A tryptophan on one of the target's helices sits amid the site, with leucines, a valine and other tryptophans nearby and positively charged side chains around them. The target is a DUF3703 domain-containing protein from Pseudomonadota, and the binder is a 65-residue minibinder with an acidic leading loop and two helices. Nothing here was measured: the structures and outcomes alike come from computational prediction.

Target sequence: MQPSLSQIYVSSLDQARQHYARGAWTEALRALEWAHIAGQASFPRHAHVHWWMLKAAWRLRDAREVLGQLWRLLLTPLGHLSGRLPRGNTGRAAVNPFRPMPLPADWPVVDAAPRHQG

Starting binder: DESFFDFDDDDEEDEEAFEELISRLRPILIEYAETGGGDEELLAKVRALFEEFEEYLEERRRRRQ

In silico complex, binder last:
Amino acid sequence: MQPSLSQIYVSSLDQARQHYARGAWTEALRALEWAHIAGQASFPRHAHVHWWMLKAAWRLRDAREVLGQLWRLLLTPLGHLSGRLPRGNTGRAAVNPFRPMPLPADWPVVDAAPRHQG
Amino acid sequence: DESFFDFDDDDEEDEEAFEELISRLRPILIEYAETGGGDEELLAKVRALFEEFEEYLEERRRRRQ
């Protein structure tokens, strides 16, 4: 069965939380990249991913990532109001927040049953 | 080894500490927005904040209420 974007988001976020709890914060950030790609079209999911990225960045004492995630939390409402939600963007601080990116090479074939929360 | 961001949502004392963190971060974020982000001086302020805020939390925990 091909996963939906919602299923990818939930699974990736759960993996990130597990990595975070065991102290694997770099791995948590990698899982959150997938959660960001899958969930950024939903405002609450988008903001929730950035919150978790901030938590992991703080654990890593990574000043650049912390500032970037704080800034992306401020940008999230503007992105949704403006419609600027770039496909494939990982949400990491080093990535241009407005630049579309290719999907990961191991990204699954997604079930084509899109439902907006609306 | 607990991070501040893992505080209990129902704890009013954690809420007070969260507001203190925000007040310390606010001028850094304003500077970030004004300068286009990311320079070494600004990163150094964040690195200092990691230590300074941990000291604040430690002092807070030592106080008896």
């Amino acid at each position: 069965m091909q996963p939906s974007l919602s299923q990818i988001y939930v699974s990736s976020l759960d993996q990130a939380r597990q990595h975070y709890a065991r102290g694997a914060w770099t791995e948590a950030l990698r899982a959150l990249e997938w959660a960001h790609i899958a969930g950024q079209a939903s405002f609450p999911r988008h903001a929730h991913v950035h919150w978790w990225m901030l938590k992991a960045a703080w654990r890593l004492r990574d000043a650049r990532e912390v500032l970037g995630q704080l800034w992306r939390l401020l940008l999230t409402p503007l992105g949704h109001l403006s419609g600027r939600l770039p496909r494939g963007n990982t949400g990491r601080a080093a990535v241009n927040p407005f630049r579309p990116m290719p999907l990961p090479a191991d990204w699954p074939v997604v079930d084509a049953a899109p439902r907006h929360q609306g | 080894d607990e991070s501040f961001f893992d505080f209990d949502d129902d704890d009013e004392e954690d809420e007070e500490a969260f507001e203190e963190l925000i007040s310390r971060l606010r001028p850094i974020l304003i500077e970030y927005a004004e300068t286009g982000g990311g320079d070494e001086e600004l990163l150094a302020k964040v690195r200092a904040l990691f230590e300074e805020f941990e000291e604040y939390l430690e002092e807070r925990r030592r106080r008896r209420q």

That tryptophan is the target's Trp58, which the binder initially meets with Phe5, Leu21 and Phe50. All mutations are in the binder, and each mutant is built on, and compared with, the template, meaning the best design so far.

We begin with L25N+L29V+E54M. Leu25 and Leu29, on the binder's first helix, both rest against the target's Leu70, while Glu54, on the second, grazes target Trp58. The calculation strongly disfavors this mutant. It cannot place the binder reliably, so there are no new contacts to read. A polar asparagine and a shorter valine probably cover Leu70 poorly, though simultaneous mutations make blame hard to assign.

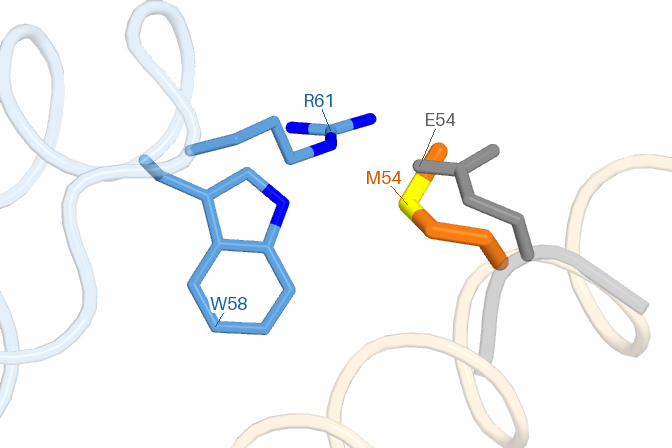
E54M is overlaid on the template's pose near target Trp58 and Arg61, with the old side chain gray, the new one orange and target residues blue. Throughout, dashed lines are the polar contacts of just the one model drawn; the text goes by what most predictions agree on, which may be fewer bonds.

In E2Y+F5Y+Y32F, the binder's loop residue Glu2 starts out brushing target Arg59, and Phe5 lies against target Trp51, Leu54, Lys55 and Trp58. Tyr32, on the binder's first helix, meets target Leu67 and Trp71. This combination is heavily disfavored, and no dependable complex emerges. Adding a hydroxyl at position 5 may be costly, since a buried polar group needs a hydrogen-bonding partner.

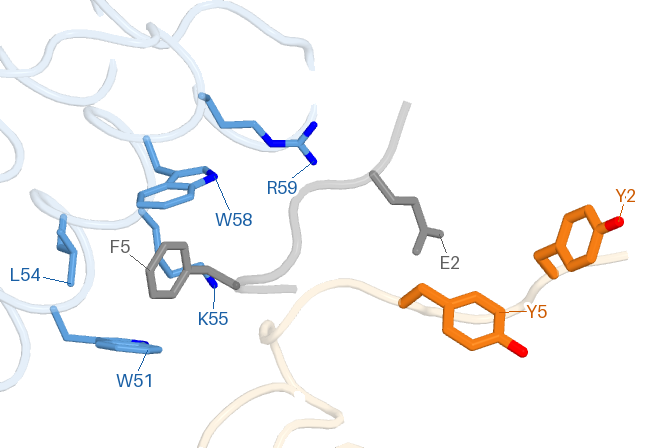
F5Y and E2Y are superimposed on the template's pose beside target Trp51, Leu54, Lys55, Trp58 and Arg59.

G38S+R47L+E54I alters Gly38, which sits between the binder's helices and makes a backbone hydrogen bond to target Arg64. Binder Arg47 and Glu54 only skim target Ala63 and Trp58, respectively. The mutant is disfavored by a wide margin, its placement uncertain. Glycine may permit a turn that serine resists, or the second helix may suffer from exchanging charged side chains for greasy ones.

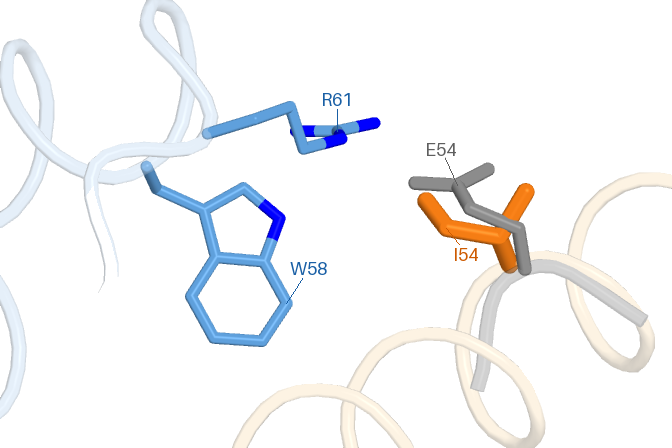
E54I is laid over the template's pose, with target Trp58 and Arg61.

E15Q+I22V+E54D changes two first-helix residues that have no lasting contact with the target, along with the glutamate that grazes target Trp58. The calculation favors it, and it becomes the template. Binder Asp54 now forms a salt bridge with target Arg61, and binder Leu29 gains contacts with target Trp71 and Leu74. Aspartate keeps the negative charge on a shorter arm, which plausibly positions it better for the arginine, although the other two mutations may contribute.

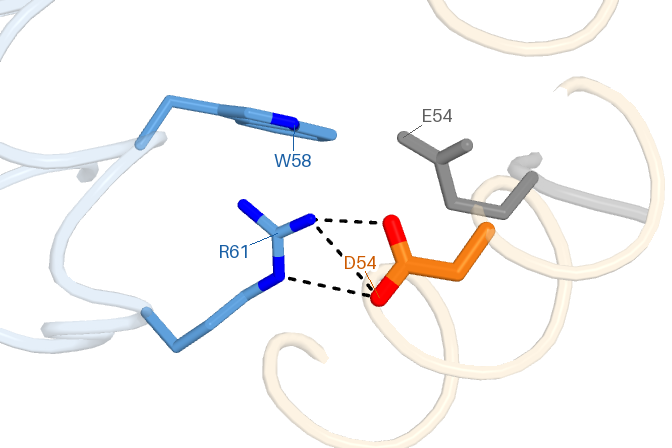
E54D is shown with target Trp58 and Arg61.

Next comes A33L+E40W+L43Q. Ala33, on the binder's first helix, touches target Trp71; on the second, Glu40 just reaches target Arg64, and Leu43 lies against target Ala63 and Arg64. The result is sharply disfavored, with no trustworthy arrangement of the two chains. The larger leucine and tryptophan could crowd this end of the interface, while glutamine puts a polar group into a nonpolar contact.

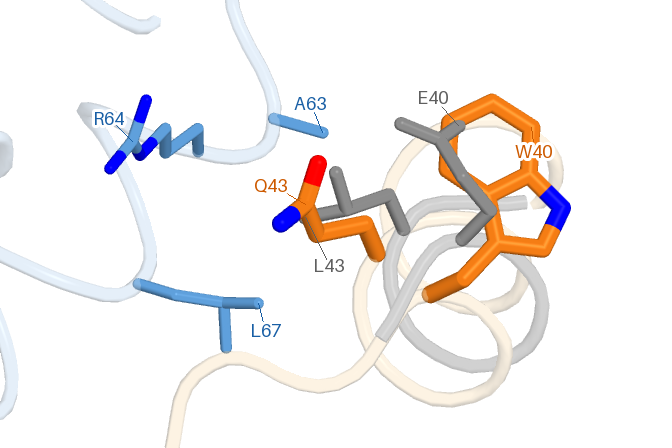
L43Q and E40W appear alongside target Ala63, Arg64 and Leu67.

I28F+F50A replaces binder Ile28, which touches target Leu67, and binder Phe50, whose ring spreads over target Trp58, Arg61, Asp62, Ala63 and Val66. This pair is strongly disfavored by the calculation, which finds no convincing position for the binder. Alanine cannot fill the space of an aromatic ring, so a gap at the center of the interface is a likely cause; extra bulk at position 28 is another possibility.

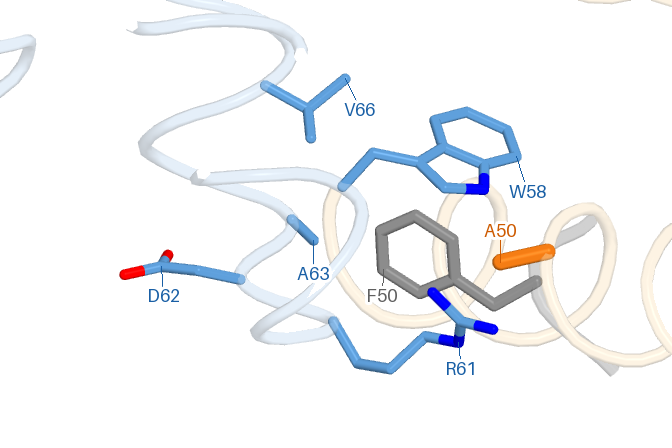
F50A is overlaid on the template's pose among target Trp58, Arg61, Asp62, Ala63 and Val66.

D1V+D6R+L43P involves two salt bridges, from binder Asp1 to target Arg59 and from binder Asp6 to target Lys55, plus the leucine against target Ala63 and Arg64. The calculation disfavors it severely and leaves the binding mode unresolved. Each mutation offers a possible reason: valine removes a charge, arginine reverses one, and proline, lacking a backbone amide hydrogen, tends to disrupt a helix.

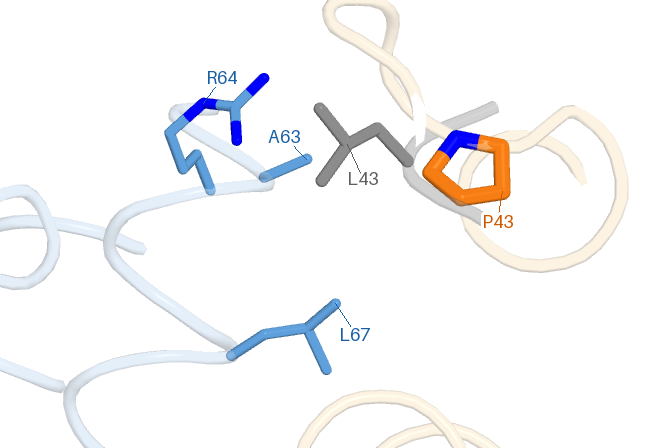
L43P is superimposed on the template's pose near target Ala63, Arg64 and Leu67.

With E2D+A33L+D54S, the contacts in question are binder Glu2's light touch on target Arg59, Ala33's contact with target Trp71, and Asp54's salt bridge to target Arg61. The mutant is greatly disfavored and cannot be placed with confidence. Serine cannot keep the salt bridge, and every uncharged replacement at position 54 has now appeared in a disfavored mutant. That suggests an acid matters there, but A33L is also a repeat suspect.

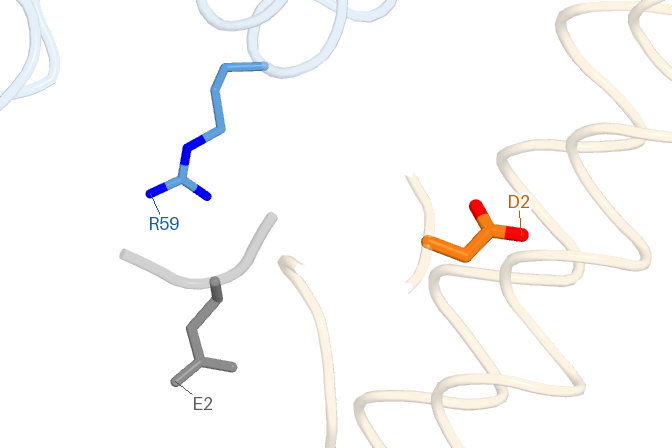
E2D is laid over the template's pose next to target Arg59.

G38D+R47V returns to the binder's glycine that hydrogen-bonds to target Arg64 and its arginine that skims target Ala63. It is heavily disfavored, and its contacts cannot be read reliably. These two positions have only been mutated together, so a need for glycine's flexibility cannot be separated from a cost of losing Arg47.

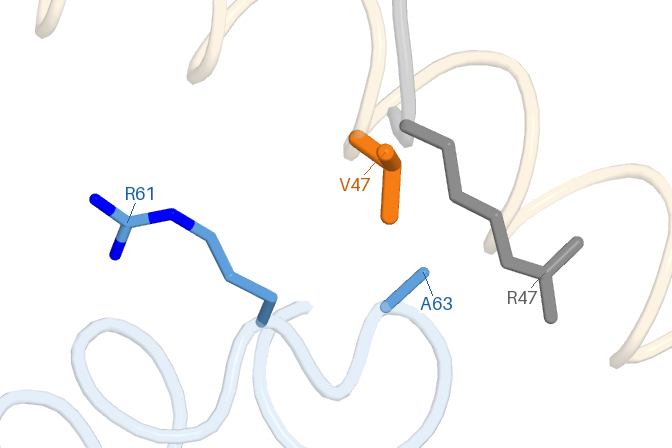
R47V is overlaid on the template's pose with target Arg61 and Ala63.

In L42F+F50Q, both sites are on the binder's second helix: Leu42 contacts target Leu67, and Phe50 covers the patch between target Trp58 and Val66. The calculation strongly disfavors the pair and offers no credible complex. Glutamine is much larger than alanine but polar, which hints that position 50 needs nonpolar surface as well as volume. The new ring at position 42 might also interfere.

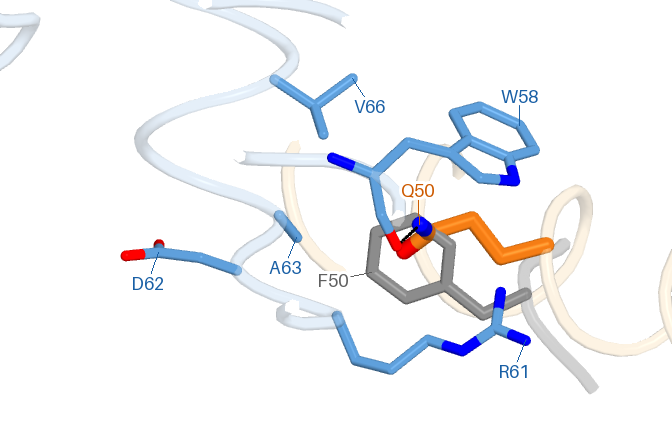
F50Q is shown among target Trp58, Arg61, Asp62, Ala63 and Val66.

D10S+L21Y+F53Y changes binder Leu21, which leans on target Trp58, together with Asp10 in the binder's loop and Phe53 on its second helix, neither in regular contact. This mutant is favored by the calculation and takes over as the template. The binder shifts: Tyr21 keeps the contact with target Trp58, and Tyr53 settles against target Trp58 and Arg61. Binder Phe18 moves onto target Trp51, Leu54 and Trp58, while binder Phe5 leaves the latter two and binder Leu42 leaves target Leu67. Surrounding Trp58 with rings held on helices may work better than relying on a flexible loop.

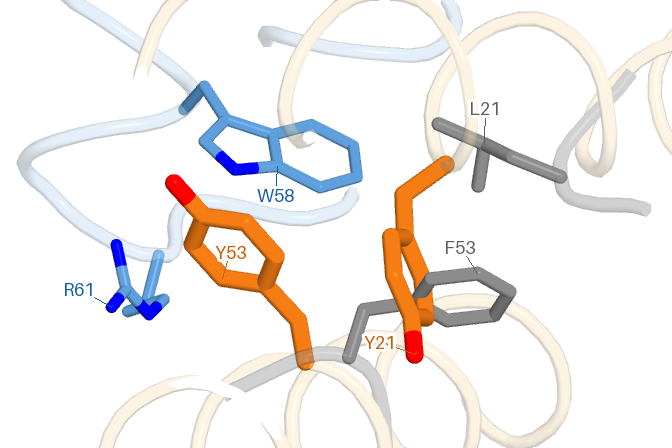
L21Y and F53Y appear with target Trp58 and Arg61.

F18A+L29Y+F50W acts on three well-connected binder residues. Phe18 touches target Trp51, Leu54, Lys55 and Trp58; Leu29 touches target Leu70, Trp71 and Leu74; and Phe50 occupies its usual patch. The mutant is disfavored by a large margin. In a shifted pose, binder Ala18 loses touch with the target, and Tyr29 retains only target Leu70, adding a hydrogen bond to its backbone. Binder Tyr21 and Val22 leave target Trp58 as binder Phe4 moves in. Because Trp50 keeps the partners Phe50 had, the losses at positions 18 and 29 seem the likelier causes.

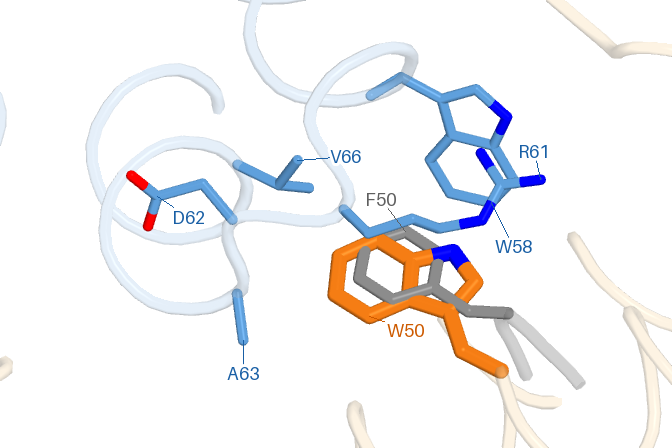
F50W is shown against target Trp58, Arg61, Asp62, Ala63 and Val66.

V22T+Y53F puts a hydroxyl at binder position 22, where valine now touches target Trp58, and takes one from Tyr53, which lies against target Trp58 and Arg61. The calculation sharply disfavors this exchange, and the binder has no well-defined position. Since Y53F undoes part of a favored mutant, the tyrosine hydroxyl may matter, but a polar threonine beside the tryptophan could equally be responsible.

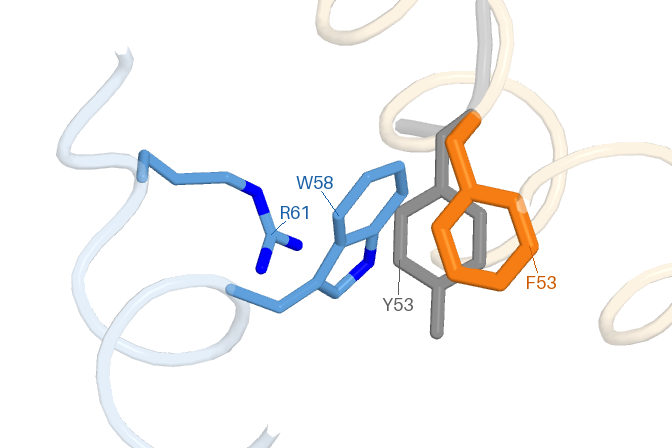
Y53F is superimposed on the template's pose beside target Trp58 and Arg61.

R26I+L42A changes one residue on each binder helix, neither consistently touching the target in this template. The pair is favored, and both mutations are carried forward. Binder Ile26 now rests on target Leu70, and binder Val22, Leu25 and Leu29 pick up target Trp51, Val66 and Leu67, respectively. In return, Val22 leaves target Trp58, Leu29 leaves target Leu74, and Tyr32 leaves target Trp71. Isoleucine probably widens the first helix's nonpolar face, though the share due to L42A is unknown.

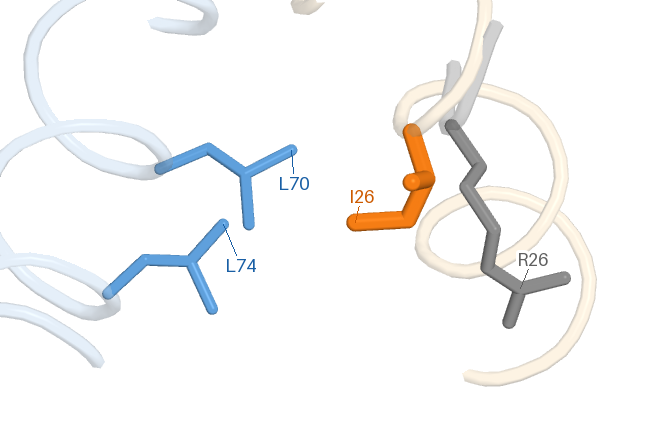
R26I appears with target Leu70 and Leu74.

In A33R+D39L+L43A, binder Ala33 and the loop residue Asp39 currently lack stable contacts, whereas Leu43 still lies against target Ala63 and Arg64. The calculation is essentially indifferent, so the template stays. Binder Arg33 reaches target Trp71 and Leu39 reaches target Arg64, but Ala43 only grazes target Ala63 and Leu67. Binder Leu25 and Ile26 also lose target Leu70, and Ile28 loses target Leu67. The gains and losses may simply cancel.

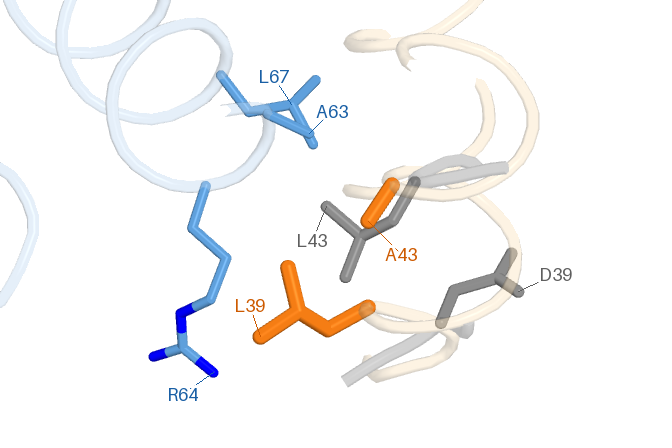
L43A and D39L are shown near target Ala63, Arg64 and Leu67.

E12P+S23A+L43A shortens the same leucine beside target Ala63 and Arg64, this time with changes at two first-helix positions that make no steady contact. This version is disfavored, though not drastically. Binder Ala43 keeps only target Arg64, which loses its hydrogen bond from binder Tyr32 and now has the like charge of binder Arg47 nearby. The Ile26 and Ile28 contacts disappear again. Both L43A mutants share that loss, suggesting that Leu43 helps seat the binder, while their different outcomes point to the accompanying mutations.

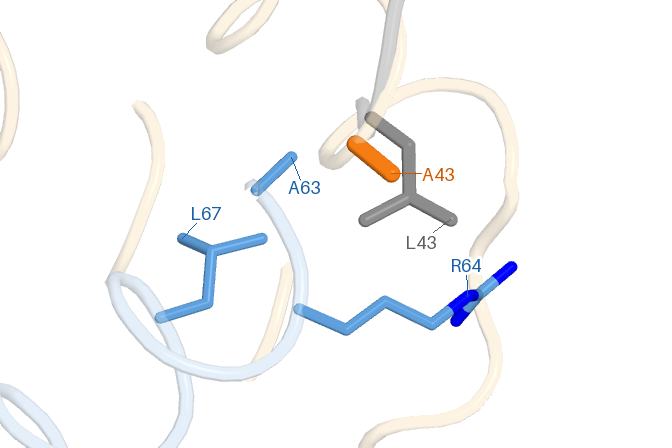
L43A appears alongside target Ala63, Arg64 and Leu67.

A33R+F50M+E58A combines changes at binder Ala33 and Glu58, neither in steady contact, with replacement of the ring covering target Trp58, Arg61, Asp62, Ala63 and Val66. It is neither clearly favored nor disfavored, and is not kept. Binder Met50 holds target Trp58, Arg61 and Val66, and Arg33 again meets target Trp71, while some other contacts come and go. A flexible, nonpolar methionine can apparently do much of phenylalanine's job, at least in this company.

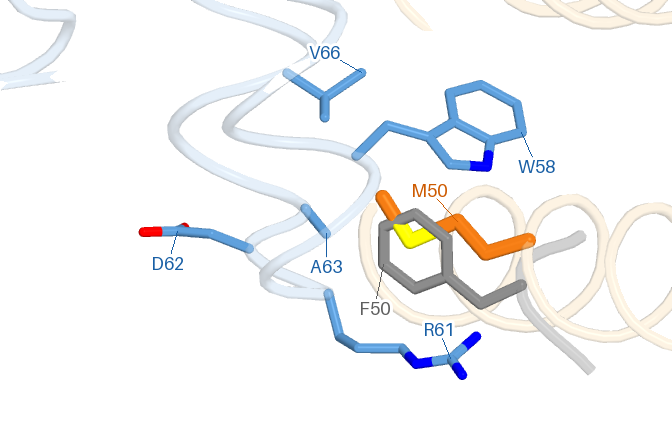
F50M is shown among target Trp58, Arg61, Asp62, Ala63 and Val66.

The best design overall is therefore the template carrying D10S+E15Q+L21Y+I22V+R26I+L42A+F53Y+E54D. The calculation strongly favors it over the starting binder and predicts its interface with confidence.

Final binder: DESFFDFDDSDEEDQEAFEEYVSRLIPILIEYAETGGGDEEALAKVRALFEEYDEYLEERRRRRQ

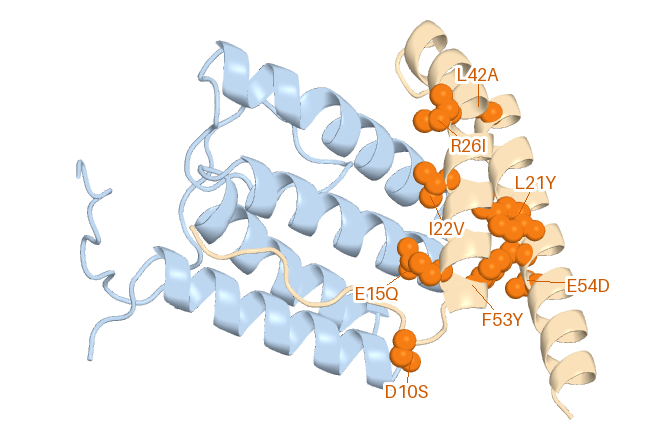
The whole final complex is shown with the target pale blue, the binder pale orange and the side chains that differ from the start as orange spheres.

Against this target, the predictions favor an aromatic cluster around Trp58, supplied by binder Phe18, Tyr21, Phe50 and Tyr53. Position 50 appears to need a sizeable nonpolar side chain, with methionine tolerated. Beside that cluster, they favor an aliphatic face: binder Val22 meets target Trp51, and binder Leu25, Ile26, Ile28 and Leu29 together cover target Val66, Leu67, Leu70 and Trp71. Binder Leu43 and Val46 extend that face over target Ala63.

At the edges, the favored design gives the target's arginines polar partners. Binder Asp54 pairs with target Arg61, while target Arg64 receives a salt bridge from binder Glu40 and hydrogen bonds from Tyr32 and the Gly37 backbone. The predictions argue against shrinking the central rings to alanine, making the aliphatic face polar, removing the acid at position 54, replacing binder Gly38 or putting proline in a helix. Because every mutation came with others, each of these preferences remains an inference from combinations.